Q: How does the starting design sit on its target, the regulator of nucleoside diphosphate kinase from Hyphomicrobiales?

The target is: MSVKYETKLPEIFIGDKDFEQLNNIAEAATNAASDVADQLMDELERAVIVPQTKLSDEVVQMGSYVSFITSDGFDRSFQLVLPRDADVSNGKISILTPIGAALIGLSGGQTIPWKTSDGRILDLTVRTVSQVPPPWC

The binder, a 118-residue nanobody, is: QVQLVESGGGLVQPGGSLRLSCAASGFTFSDYGMIWVRQAPGKGPEWIAYISRRGYKIDDDSTKGRFTISRDNAKNTLYLQMTSLKPEDTALYYCARGKRNVGTYDYRGPGTQVTVSS

This is the structural model for those sequences.
Amino acid sequence: MSVKYETKLPEIFIGDKDFEQLNNIAEAATNAASDVADQLMDELERAVIVPQTKLSDEVVQMGSYVSFITSDGFDRSFQLVLPRDADVSNGKISILTPIGAALIGLSGGQTIPWKTSDGRILDLTVRTVSQVPPPWC
Amino acid sequence: QVQLVESGGGLVQPGGSLRLSCAASGFTFSDYGMIWVRQAPGKGPEWIAYISRRGYKIDDDSTKGRFTISRDNAKNTLYLQMTSLKPEDTALYYCARGKRNVGTYDYRGPGTQVTVSS
């Protein structure tokens, strides 16, 4: 159900192939990941769906290298990956995490509210997006 | 009731430029993504440019970056700036109200004719 105050959330764009894949992933999620899968489904339901080959490389998509900052000062970078490819020690964060689900479809400069594991609501702001490994990796 | 009325078409020489306009009424223009669609003689319709509510733009490869979509939400008007026009751009150009999937639409206007000929 659409909320009249959707203007507080940034407009997001998701490639049609990513959209199909992410729906499948969210539907297959186990009970342990069901809250994050619901979060991901909410983002997918509000997204503008773009032909995958026409999605700008400035938009966070599966495989993107993303730099972001939270309103409490955390500044982090990682690659957004599928759950099976997750490897936090090498900077690969699963789409099926609260951070991963919040980032999909955003562009640099956009801010989205984000709920931490301890229940706080922070602002998460995307700094940079790249579809190739950045030079400092 | 939704109304979309295109204007600005005409006859132009190859290499020329045109600016198409679309006046929208009967709905909250700023709530919708908008599309330019064209239909050449004997061909099916093809979308050529999309602009989201907030101005995110997507061009179809067929125009090779020669066309620029824009919008003025205060005037409820959609634009298409066409440059370096070629005979293959000859078509009826429609303004359309976009749906969630880019390239799809629920309403379109009657169109404005663009003819590129020497």

A: All structures and outcomes here come from computation, and none is measured. Numbering runs sequentially along each chain, without an antibody scheme.

In the binder's CDR3, R100 and V102 pair backbone to backbone with target strand residue I49, which binder N101 also touches. In CDR2, S52 and R53 meet target E11, while binder Y50, Y56 and I58 cover target V48, F13 and V50, respectively. Framework residues W47, D60 and D61 gather around target K54.

Q: Should N101F be considered a gain-of-binding mutant?

A: Yes, it is predicted to gain binding. Asparagine touches only target I49, whereas phenylalanine also reaches target helix residue F19, which binder R100 stops touching. A ring probably suits this hydrophobic pair better than a small amide. This mutant becomes the parent sequence, the basis for further edits.

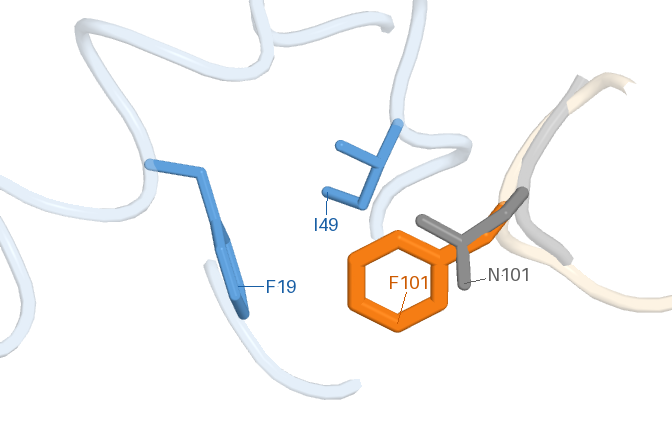
N101F beside target F19 and I49, with the old side chain gray, the new one orange and target residues blue. Only one of the repeated predictions is pictured each time, with dashes for its possible hydrogen bonds; the description keeps to bonds found in a majority of the models.

Q: How do Y56V and R100I together affect recognition of the target?

A: Predicted recognition suffers badly, with no reliable placement of the binder. In the parent sequence, Y56 rests on target F13, and R100 hydrogen-bonds to the backbone of target L44 and A47. The edits remove both a ring and a hydrogen-bond donor, so this mutant cannot apportion the loss.

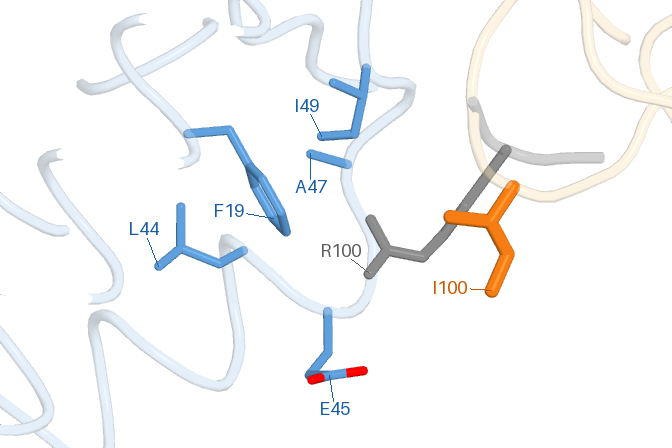
R100I overlaid on the parent's pose, near target F19, L44, E45, A47 and I49.

Q: Which binds more tightly, R100G or the parent sequence?

A: The parent sequence, by a wide predicted margin. The mutant has no trustworthy pose. Glycine could in principle still pair with the backbone of target I49, so the loss suggests that arginine's side chain helps anchor CDR3.

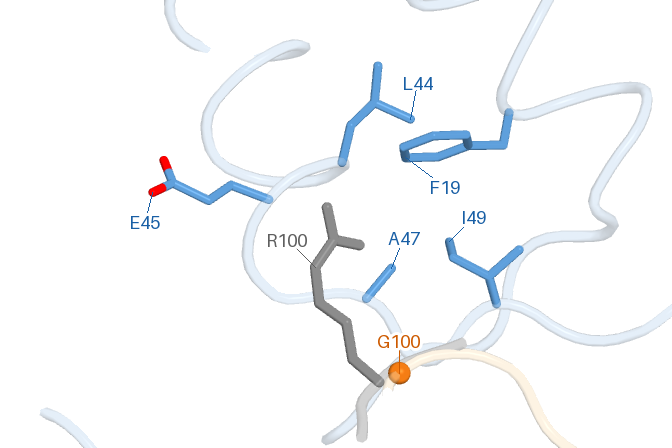
R100G beside target F19, L44, E45, A47 and I49.

Q: Is S52V with R100L positive, negative or null for affinity?

A: Strongly negative in the prediction, which finds no convincing complex. Valine lacks the hydroxyl that lets binder S52 bond to target E11, and leucine's side chain cannot replace arginine's bonds to the target backbone. Either edit could be responsible.

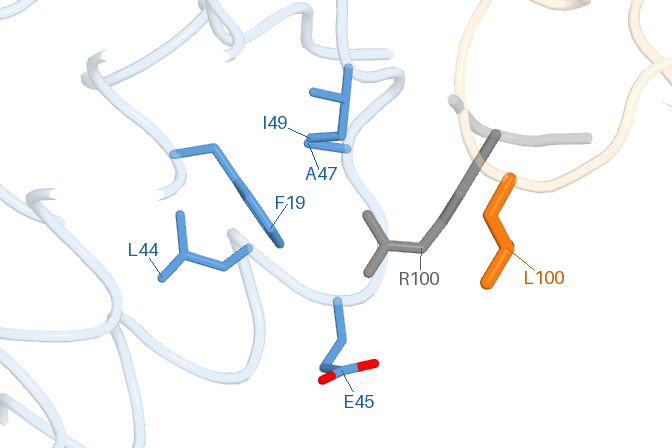
R100L overlaid on the parent's pose, near target F19, L44, E45, A47 and I49.

Q: Does Y56G count as a gain of binding?

A: No, predicted binding drops sharply, and the binder's position becomes uncertain. Glycine removes the ring lying against target F13, probably leaving that aromatic strand residue poorly covered.

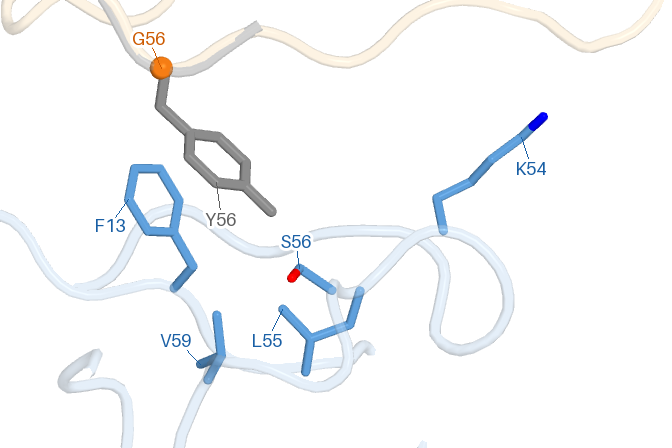
Y56G overlaid on the parent's pose, near target F13, K54, L55, S56 and V59.

Q: Can you help me understand what F101L does to recognition?

A: Modelled recognition suffers. Leucine keeps the contact with target I49 but loses target F19, and a new backbone hydrogen bond from binder R53 to target E11 does not compensate. Hydrophobicity alone seems insufficient without the ring's reach.

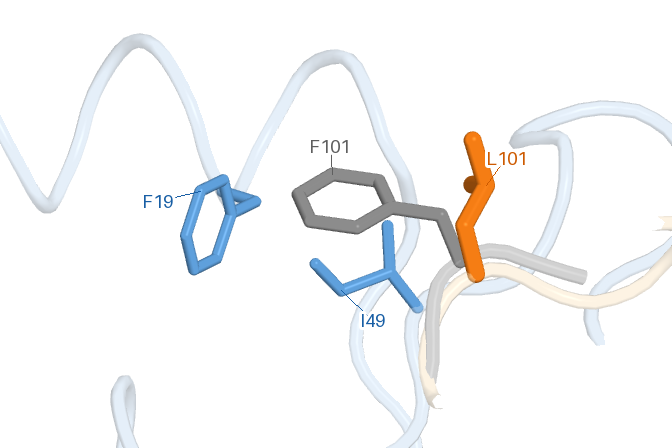
F101L beside target F19 and I49.

Q: Compare I58E with the parent sequence: which holds the target more tightly?

A: The parent sequence is expected to, by far. Its I58 lies against target V50 and K54, while the mutant cannot be placed reliably. Glutamate might seem a partner for that lysine, but it probably puts charge where nonpolar packing is needed.

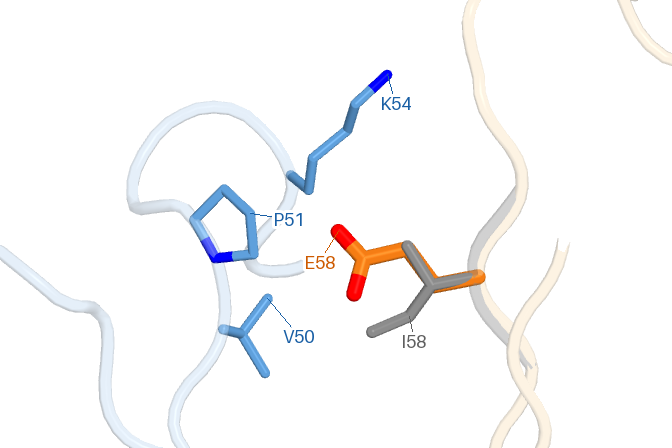
I58E overlaid on the parent's pose, near target V50, P51 and K54.

Q: How would you rate R53K with R100Q for affinity?

A: Positive, according to the prediction. At binder position 53, a salt bridge with target E11 gives way to simple packing. Q100 keeps arginine's hydrogen bonds to the backbone of target L44, A47 and I49, adds one to that of E45, and leans on I49. Its amide plausibly suits the carbonyls exposed where the target helix ends, though neither edit can be credited alone. Both enter the parent sequence.

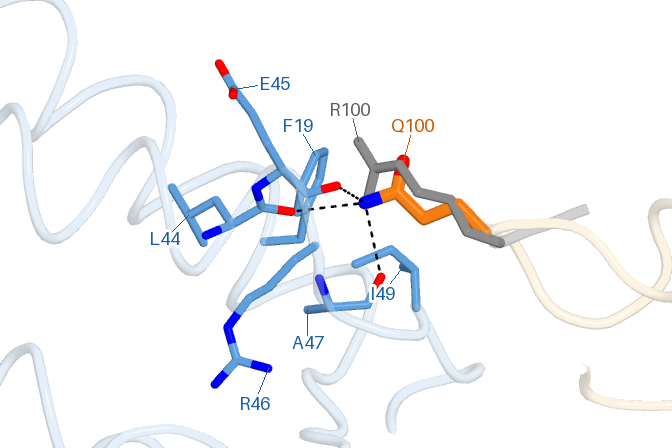
R100Q beside target F19, L44, E45, R46, A47 and I49.

Q: Is Q100F a gain-of-binding mutant?

A: No, it shows a large computed loss and no dependable pose. A phenyl ring cannot supply glutamine's hydrogen bonds to the backbone of target L44, E45 and A47, which probably explains the result.

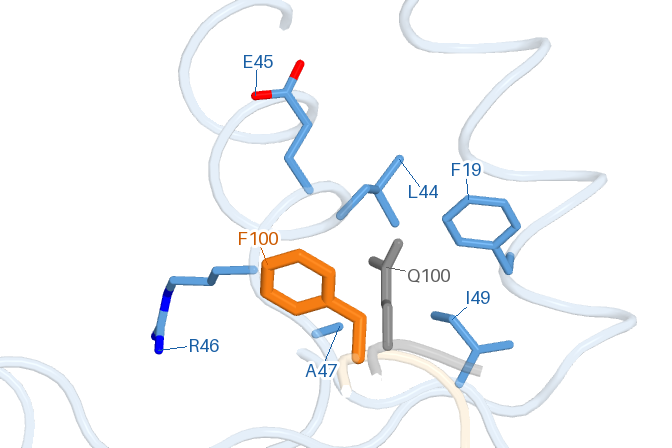
Q100F beside target F19, L44, E45, R46, A47 and I49.

Q: What is the effect of Q100G on recognition?

A: Recognition is predicted to suffer severely, leaving the complex ill defined. Glycine adds no bulk that could clash, so the missing polar side chain at the target's helix end is again the likely cause.

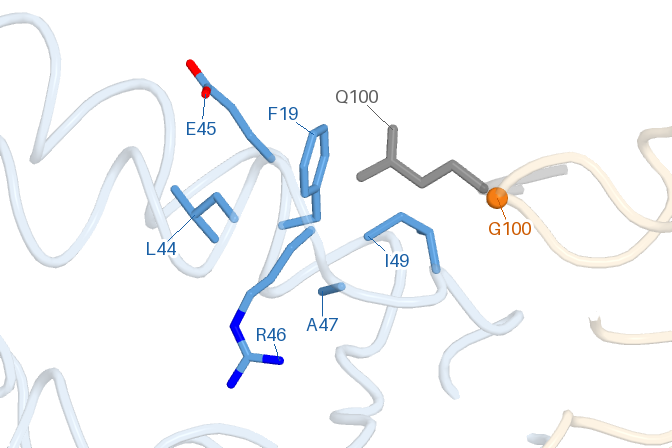
Q100G overlaid on the parent's pose, near target F19, L44 to A47, and I49.

Q: Between Y56S and the parent sequence, which binds more tightly?

A: The parent sequence is modelled as much tighter, and the mutant has no clear binding mode. Serine retains a hydroxyl but lacks the ring that covers target F13, suggesting that tyrosine's broad surface is what matters.

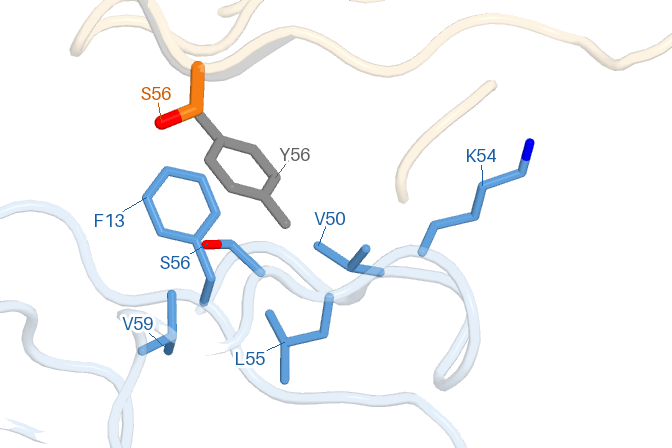
Y56S overlaid on the parent's pose, near target F13, V50, K54 to S56, and V59.

Q: Rate S52L as positive, negative or null for affinity.

A: Negative, most likely, with a large predicted drop. Serine hydrogen-bonds to target E11 and touches F13. Leucine touches both, plus target V48, but loses the hydrogen bond, and binder Y50 loses its contact with V48. The larger side chain seems to crowd a site suited to a small polar one.

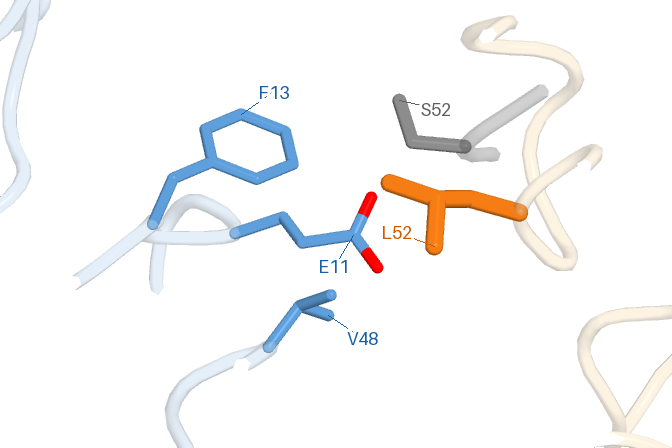
S52L beside target E11, F13 and V48.

Q: Should I58G be considered a gain of binding?

A: No, expected binding falls steeply, and no credible pose emerges. Glycine leaves no side chain to meet target V50 and K54. Together with I58E, this points to a need for hydrophobic bulk.

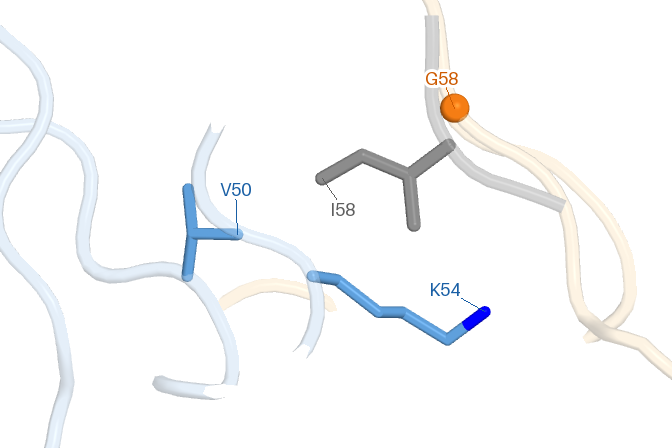
I58G overlaid on the parent's pose, near target V50 and K54.

Q: I wonder how F101Y affects recognition.

A: Predicted recognition improves. Tyrosine sits against target F19 and I49 just as phenylalanine does, so the contacts do not explain the added hydroxyl's benefit. The parent sequence now carries Y101.

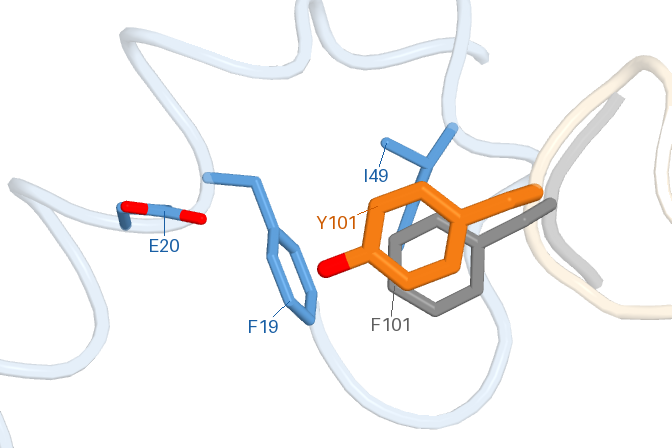
F101Y beside target F19, E20 and I49.

Q: Which is the tighter binder, R54G or the parent sequence?

A: R54G, as computed. This CDR2 arginine rests against target E11, whereas glycine makes a backbone hydrogen bond to it. Shedding the long side chain may let the loop settle around the glutamate. The edit is carried forward.

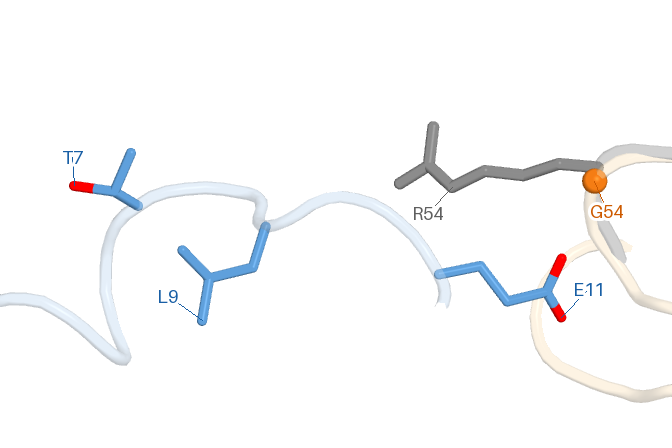
R54G beside target T7, L9 and E11.

Q: Is Q100I positive, negative or null for affinity?

A: Heavily negative, by prediction, with no reliable arrangement of the two chains. Isoleucine is close to glutamine in size, but its side chain cannot bond to the backbone of target L44, E45 and A47. Filling the space appears insufficient.

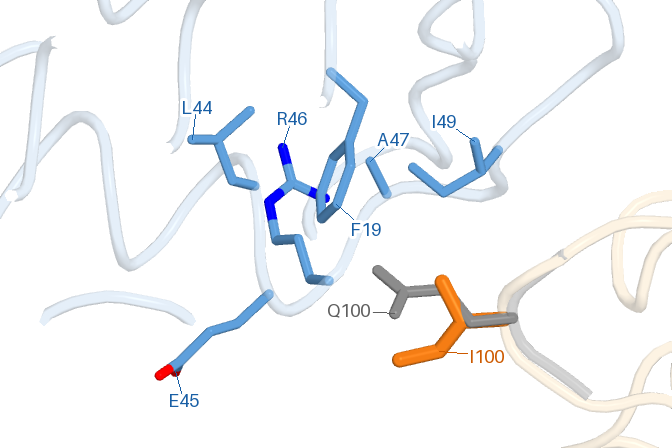
Q100I overlaid on the parent's pose, near target F19, L44 to A47, and I49.

Q: Does G54A qualify as a gain-of-binding mutant?

A: No, predicted binding is about the same. Alanine keeps the backbone hydrogen bond to target E11 and adds packing there, while binder K53 loses its own backbone bond to E11. These changes may offset each other, and the parent sequence keeps G54.

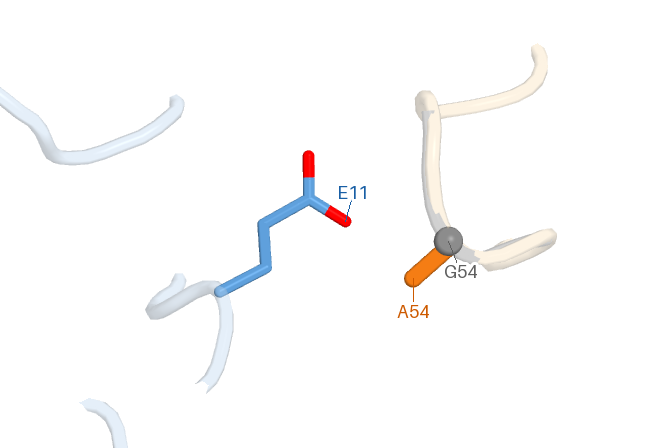
G54A beside target E11.

Q: Which design is best overall?

A: The one combining R53K, R54G, R100Q and N101Y, which has a confidently modelled interface and is predicted to bind far better than the start.

Its sequence is: QVQLVESGGGLVQPGGSLRLSCAASGFTFSDYGMIWVRQAPGKGPEWIAYISKGGYKIDDDSTKGRFTISRDNAKNTLYLQMTSLKPEDTALYYCARGKQYVGTYDYRGPGTQVTVSS

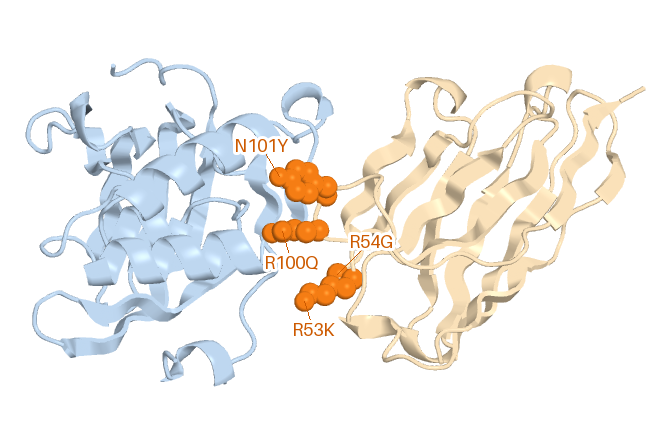
The final complex, with the target pale blue, the binder pale orange and side chains that differ from the start as orange spheres.

Q: What does this target want from a binder?

A: The predictions favor a CDR3 that pairs with the backbone of target I49 through binder positions 100 and 102. Position 100 needs a side-chain hydrogen-bond donor, such as glutamine, for the backbone around target L44 to A47. Binder position 101 prefers a ring spanning target F19 and I49, with tyrosine the best tried.

In CDR2, they favor a small polar S52 and glycine or alanine at 54, flanking K53 and facing target E11. They also favor aromatic Y56 over target F13 and hydrophobic I58 against target V50 and K54. Binder W47, Y50, D61 and V102 make contacts too, but their preferences are untested.

The edits to avoid, on these predictions, are glycine or nonpolar side chains at binder position 100, losing the ring at 56 or 101, leucine's bulk at 52, and glutamate or glycine at 58.